Q: How does a small protein grip a site that mixes aromatic and charged side chains on a helix with hydrophobic residues and backbone groups on a strand? The target is the UPF0102 protein HMPREF9443_01567 from Phascolarctobacterium.

Target sequence: MSTPSRSSLGKYGEDFACRYLQNMGYKLLARNFRCHRYGEIDLIVEKSGCISFIEVKTRASTRFGRPIEAVTPAKQRKIHRCAEYYLQCRGLLEQPPVLSFDVVEIIIESTAAISIRHWPHCF

Starting minibinder, 88 residues: MKKLEEANKLLRSFLEALASEEGSFSAPVKEVLLKSQIQEIKRESGAKVDLERGIIYYSKKQLSKVFLIAMVNLVKNGLIKAENPELQ

In silico complex, binder last:
């Protein structure tokens, strides 16, 4: 009957993704990291020497599998720029760690069923 | 099965509470959360709990932590599907 706003669900989705990754053994390094006014990264996490840059998507389910096209090439380029800036800020450009660019999807169905999918090395 | 339906009812109740302006809410969780997980919600959110009946009572202020901790524990209990498609 009552439906929350889309921005409200987006905030809860990011919180859920963050806690989910931490329970999977990731350390949170940064959240909503901004690189000038052109880009931001939803979550930056680390596990086993790999720094992962996470885009979180909250979306409705489809009957078919879904393509990982949720992050446009333009968005991918912006995320890569922000990641480079992050590494520069951390003094890691000369000795870069292993990097991963991931998507975490949170799917909310009309029945209120929720699922979470982690797509490592997505882009 | 019945536990998945109870988990979905719980998640719907959180979504409805999120859409409400204010209020005090209750959520029966006995079928979907362990007693230790209910106590985690109490400890982390400040919500009041009736452990015998498995009911959580929470305010709008507490909703975000209650909802988050409940969702994480539903994943641990196998009642929210969690996947890595490359491993499947």
């Amino acid at each position: 009957m009552s439906t929350p706003s889309r921005s409200s669900l987006g905030k809860y989705g990011e919180d859920f993704a963050c806690r989910y990754l931490q329970n999977m053994g990731y350390k949170l390094l940064a959240r909503n990291f901004r690189c000038h006014r052109y880009g931001e990264i939803d979550l930056i996490v680390e596990k086993s020497g790999c720094i992962s840059f996470i885009e979180v998507k909250t979306r409705a389910s489809t009957r078919f599998g879904r393509p990982i096209e949720a992050v446009t090439p333009a968005k991918q380029r912006k995320i890569h720029r922000c990641a480079e800036y992050y590494l520069q800020c951390r003094g890691l450009l000369e000795q870069p760690p292993v990097l991963s660019f991931d998507v975490v999807e949170i799917i909310i169905e009309s029945t209120a069923a929720i699922s979470i999918r982690h797509w490592p090395h997505c882009f | 099965m019945k536990k998945l339906e109870e988990a979905n009812k719980l998640l719907r109740s959180f979504l409805e509470a999120l859409a409400s302006e204010e209020g005090s809410f209750s959520a029966p969780v006995k079928e979907v959360l362990l007693k230790s997980q209910i106590q985690e919600i109490k400890r982390e959110s400040g919500a009041k709990v009736d452990l015998e009946r498995g009911i959580i009572y929470y305010s709008k202020k507490q909703l975000s932590k209650v909802f988050l901790i409940a969702m994480v524990n539903l994943v641990k209990n196998g009642l929210i599907k969690a996947e890595n498609p490359e491993l499947q």

A: It has to cover nonpolar surface while leaving polar groups with partners or water. All structures and outcomes here are computed predictions, untested by experiment.

Q: Binder L11, in helix 1, rests against target I114. What does L11I do?

A: It is expected to enhance affinity, and this candidate becomes the current lead. Isoleucine still meets target I114, so the contacts alone don't explain the gain.

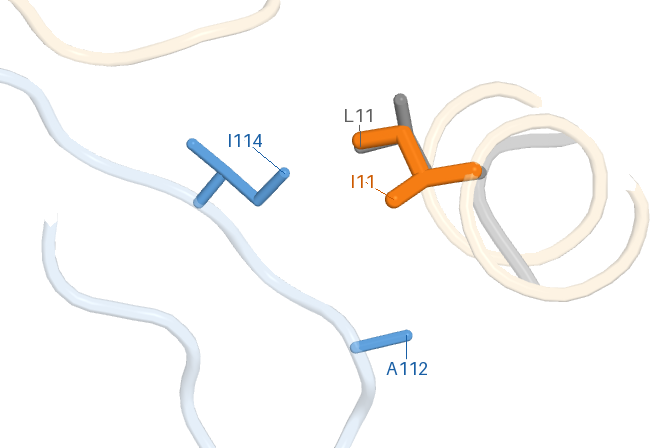
L11I beside target A112 and I114, with the old side chain gray, the new one orange and target residues blue. Dashes in these pictures mark polar contacts in a single prediction; the text follows the consensus of the predictions, so the two can differ.

Q: In helix 3, L68 touches target D15 and F16. What about adding L68A?

A: Binding is predicted to get a boost, making L11I/L68A the current lead. Alanine contacts target D15 and R19. Binder S64 gains a hydrogen bond to target D15, while binder L15 and L63 reach target I108 and Y12, respectively. A smaller side chain may let the helices settle closer.

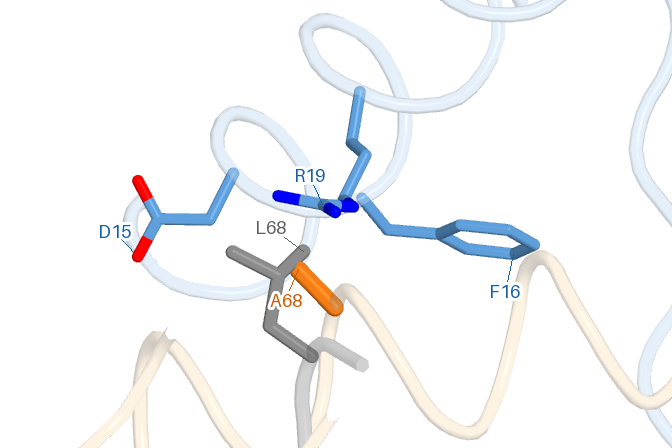
L68A with target D15, F16 and R19.

Q: I69 lies against target R19, and loop residue I80 against target I114. How does I69T/I80F fare?

A: The pair is predicted to diminish binding sharply. Threonine hydrogen-bonds to target R19, and phenylalanine contacts target F16, I114, S115 and I116. However, losses include the salt bridge from binder E40 to target R19 and the hydrogen bond from binder R12 to target T111. The interface may be shifting, though neither mutation can be blamed alone.

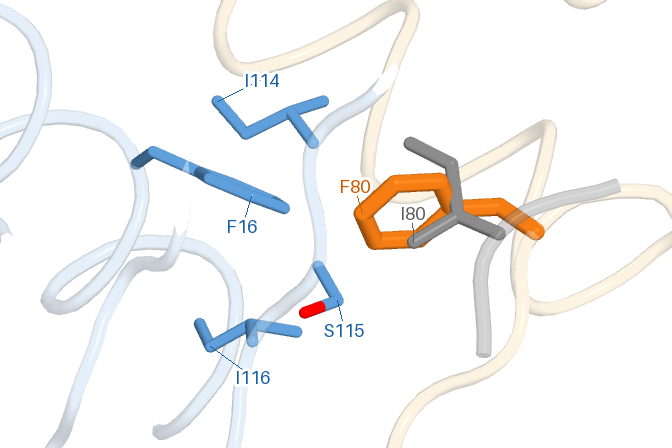
I80F among target F16, I114, S115 and I116.

Q: And A68Y, where alanine meets target D15 and R19?

A: A large reduction in affinity is expected. No reliable bound arrangement emerges, plausibly because the ring cannot fit against the target helix.

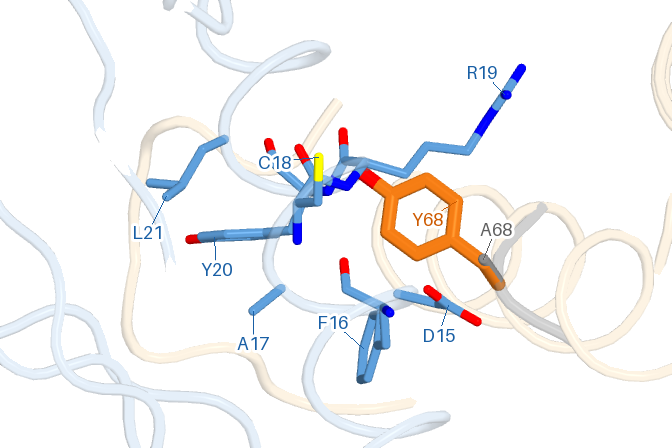
A68Y overlaid on the earlier pose, with target residues D15 through L21.

Q: A68I/E83V changes that alanine and also E83, which pairs with the backbone of target I116 and H118 and forms a salt bridge with target R117. What follows?

A: This candidate is expected to reduce affinity. Valine keeps the backbone hydrogen bonds but loses the salt bridge. Isoleucine touches target Y12, D15, F16 and R19, yet the contacts gained elsewhere with L68A disappear. Added bulk, lost charge or both could be responsible.

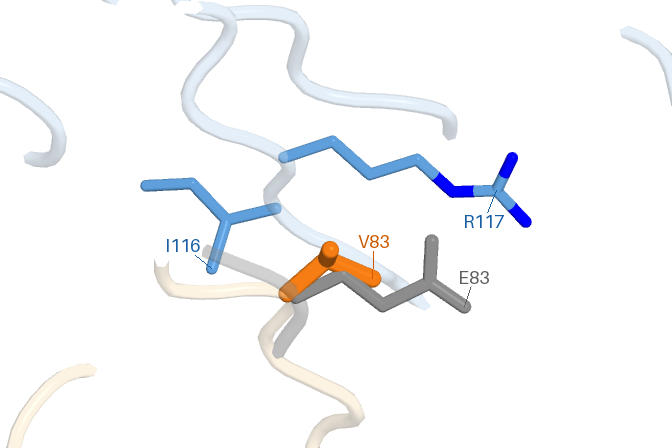
E83V beside target I116 and R117.

Q: K60, in helix 3, only grazes target Y12. Does K60I matter?

A: Predicted binding stays about level. Isoleucine also just brushes the ring, probably burying little surface.

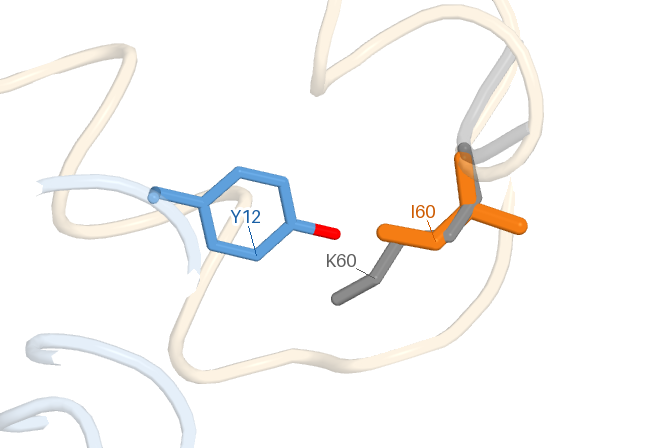
K60I near target Y12.

Q: R12, in helix 1, contacts target A112 and hydrogen-bonds to the backbone of target T111. What happens with R12H?

A: Little change in affinity is expected. Histidine retains the A112 contact without the hydrogen bond, while binder L18 picks up target L9. That bond seems dispensable or compensated, and the current lead keeps arginine.

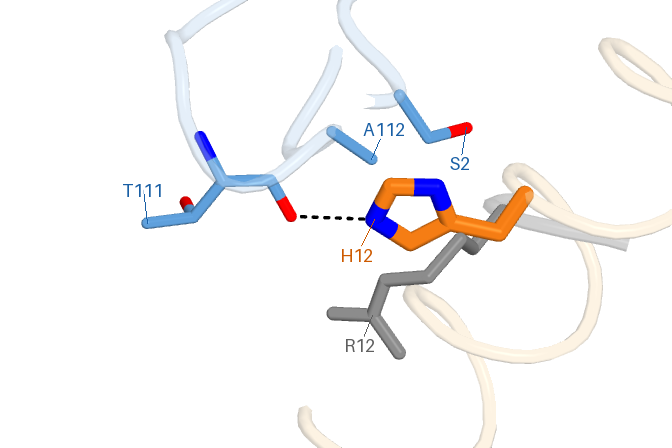
R12H with target S2, T111 and A112.

Q: V72, in helix 3, nestles among target F16, R19, Y20 and N23. What of V72W?

A: Tryptophan is predicted to diminish binding greatly. The binder has no dependable placement, suggesting that a space suited to valine cannot hold an indole.

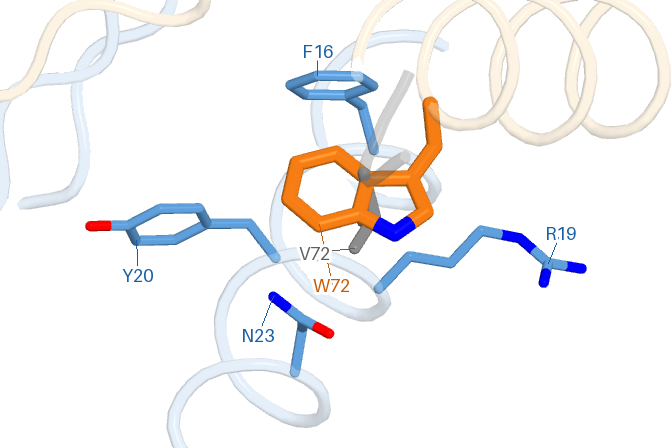
V72W amid target F16, R19, Y20 and N23.

Q: Loop residue N84 skims target Y20, H118 and P120. How does N84L compare?

A: Expected affinity is much the same. Leucine settles against target H118 while binder L15 loses target I108, perhaps an even trade.

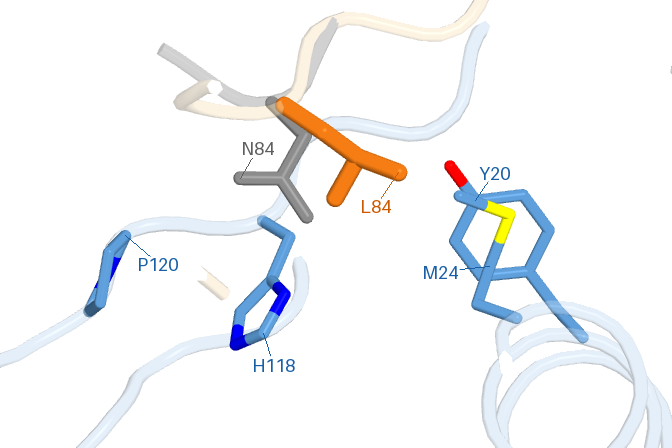
N84L near target Y20, M24, H118 and P120.

Q: M71, in helix 3, leans on target F16. What does M71Y bring?

A: It is expected to reduce affinity severely, and the complex becomes uncertain. Flexible methionine may fit where a rigid ring with a polar hydroxyl cannot.

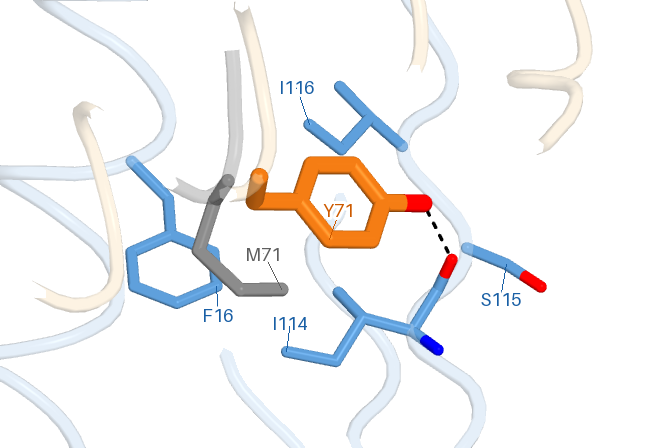
M71Y with target F16, I114, S115 and I116.

Q: Back at K60, with its glancing contact to target Y12, what about K60Y?

A: Binding is predicted to hold steady. Tyrosine merely skirts target S8 and Y12, so this position appears peripheral.

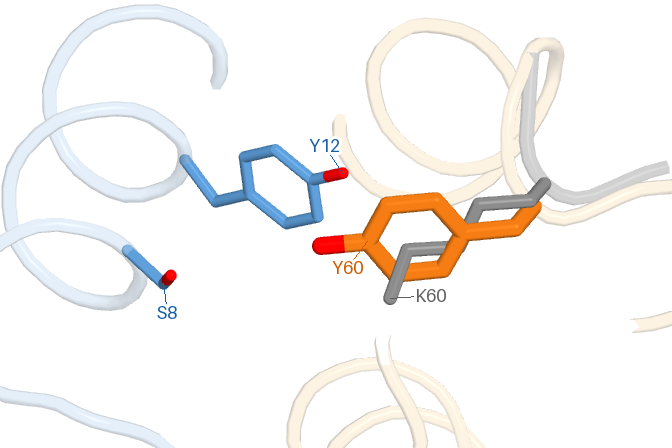
K60Y near target S8 and Y12.

Q: F67, on the same helix, sits against target Y12. And F67R?

A: Predicted binding is greatly diminished, with no trustworthy pose. Arginine probably sacrifices aromatic packing and puts charge into a nonpolar patch.

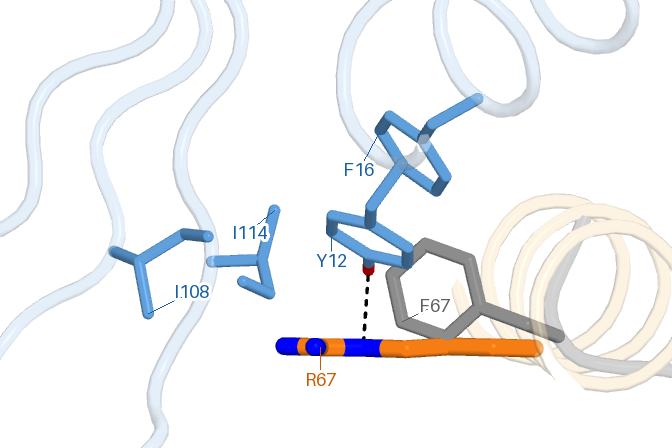
F67R among target Y12, F16, I108 and I114.

Q: Loop residue A82 contacts target Y20. How does A82F do?

A: A steep reduction in affinity is expected. Phenylalanine still touches Y20, but binder L15 loses target I108. The ring might displace the binder, although these contacts hardly explain so large an effect.

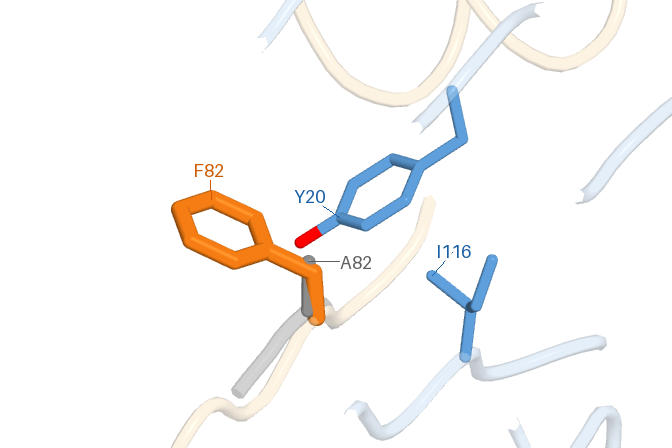
A82F beside target Y20 and I116.

Q: L18, in helix 1, touches target Y12, and A68 meets target D15 and R19. What comes of L18M/A68P?

A: Together they are predicted to boost binding strongly, and both enter the current lead. Methionine spans target P4 and Y12, proline keeps alanine's partners, and binder R12 reaches target M1. Binder S64 loses its contacts with target Y12 and D15. Methionine's reach or proline's compact rigidity may help, but their effects cannot be separated.

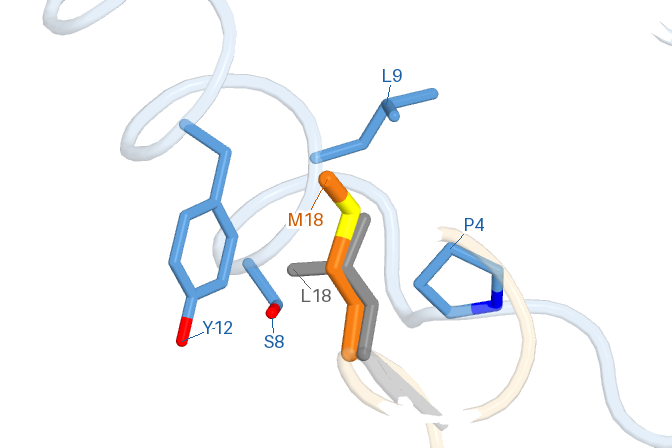
L18M with target P4, S8, L9 and Y12.

Q: In this lead, N84 lightly brushes target M24 and H118. What does N84E change?

A: Very little in expected affinity. Glutamate contacts target P120 without forming a salt bridge, consistent with a tolerant position.

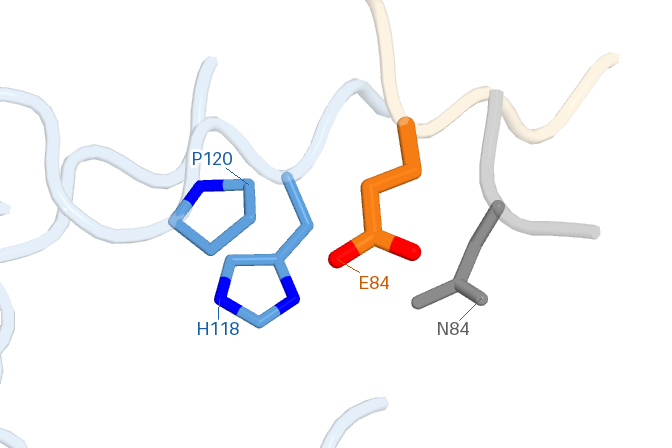
N84E near target H118 and P120, with the old binder overlaid on the new pose.

Q: A19, in helix 1, lies along target S2, T3 and P4. What about A19S?

A: No appreciable shift in binding is predicted. Serine hydrogen-bonds to the backbone of target T3, while binder R12 loses target M1. The new bond may only repay the cost of shedding water.

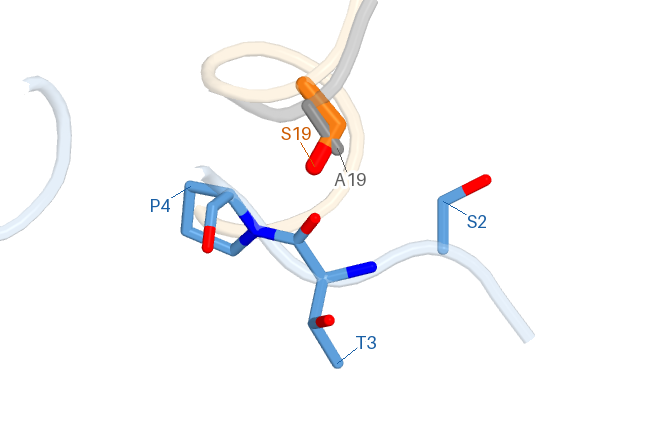
A19S beside target S2, T3 and P4.

Q: K65, in helix 3, has no consistent target partner, while loop residue E86 forms a salt bridge with target K47. How does K65L/E86R fare?

A: Affinity is expected to remain similar, so the current lead stands. Leucine finds no steady partner either, and arginine gives up the bridge and just grazes target P120. That ion pair may contribute little.

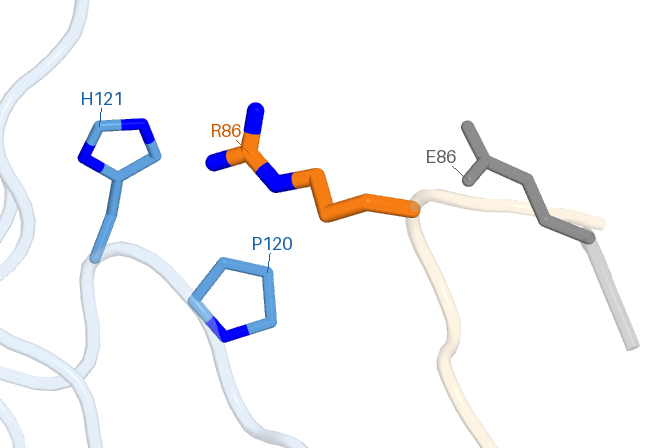
E86R near target P120 and H121, with the old binder overlaid on the new pose.

Q: Which candidate is best overall?

A: The one carrying L11I/L18M/L68P relative to the start. Its interface is confidently modelled, and its mutations are expected to enhance affinity greatly.

Its sequence: MKKLEEANKLIRSFLEAMASEEGSFSAPVKEVLLKSQIQEIKRESGAKVDLERGIIYYSKKQLSKVFPIAMVNLVKNGLIKAENPELQ

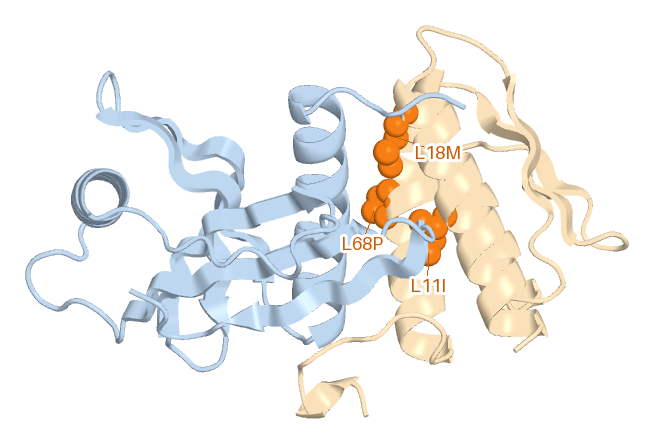
The whole final complex, with the target pale blue, the binder pale orange and side chains that differ from the start as orange spheres.

Q: So what does this target want from a binder?

A: The predictions favor a closely fitted nonpolar face on helix 3: aromatic F67 against target Y12, flexible M71 against target F16 and I114, and modestly sized V72 beside target F16 and Y20. Binder position 68 does best when compact, as alanine or as proline accompanied by M18. On helix 1, they favor I11 against target I114, with M18 reaching target P4 and Y12.

Around that core, the best model keeps binder A82 small, pairs the backbone of binder K81 and E83 with target I116, and offers glutamates to target arginines: E40 and E44 to R19, and E83 to R117. Binder positions 12, 19, 60, 65, 84 and 86 tolerate the mutations tried. The predictions argue against large rings at binder positions 68, 71, 72 and 82, arginine at 67, and the combinations I69T/I80F and A68I/E83V.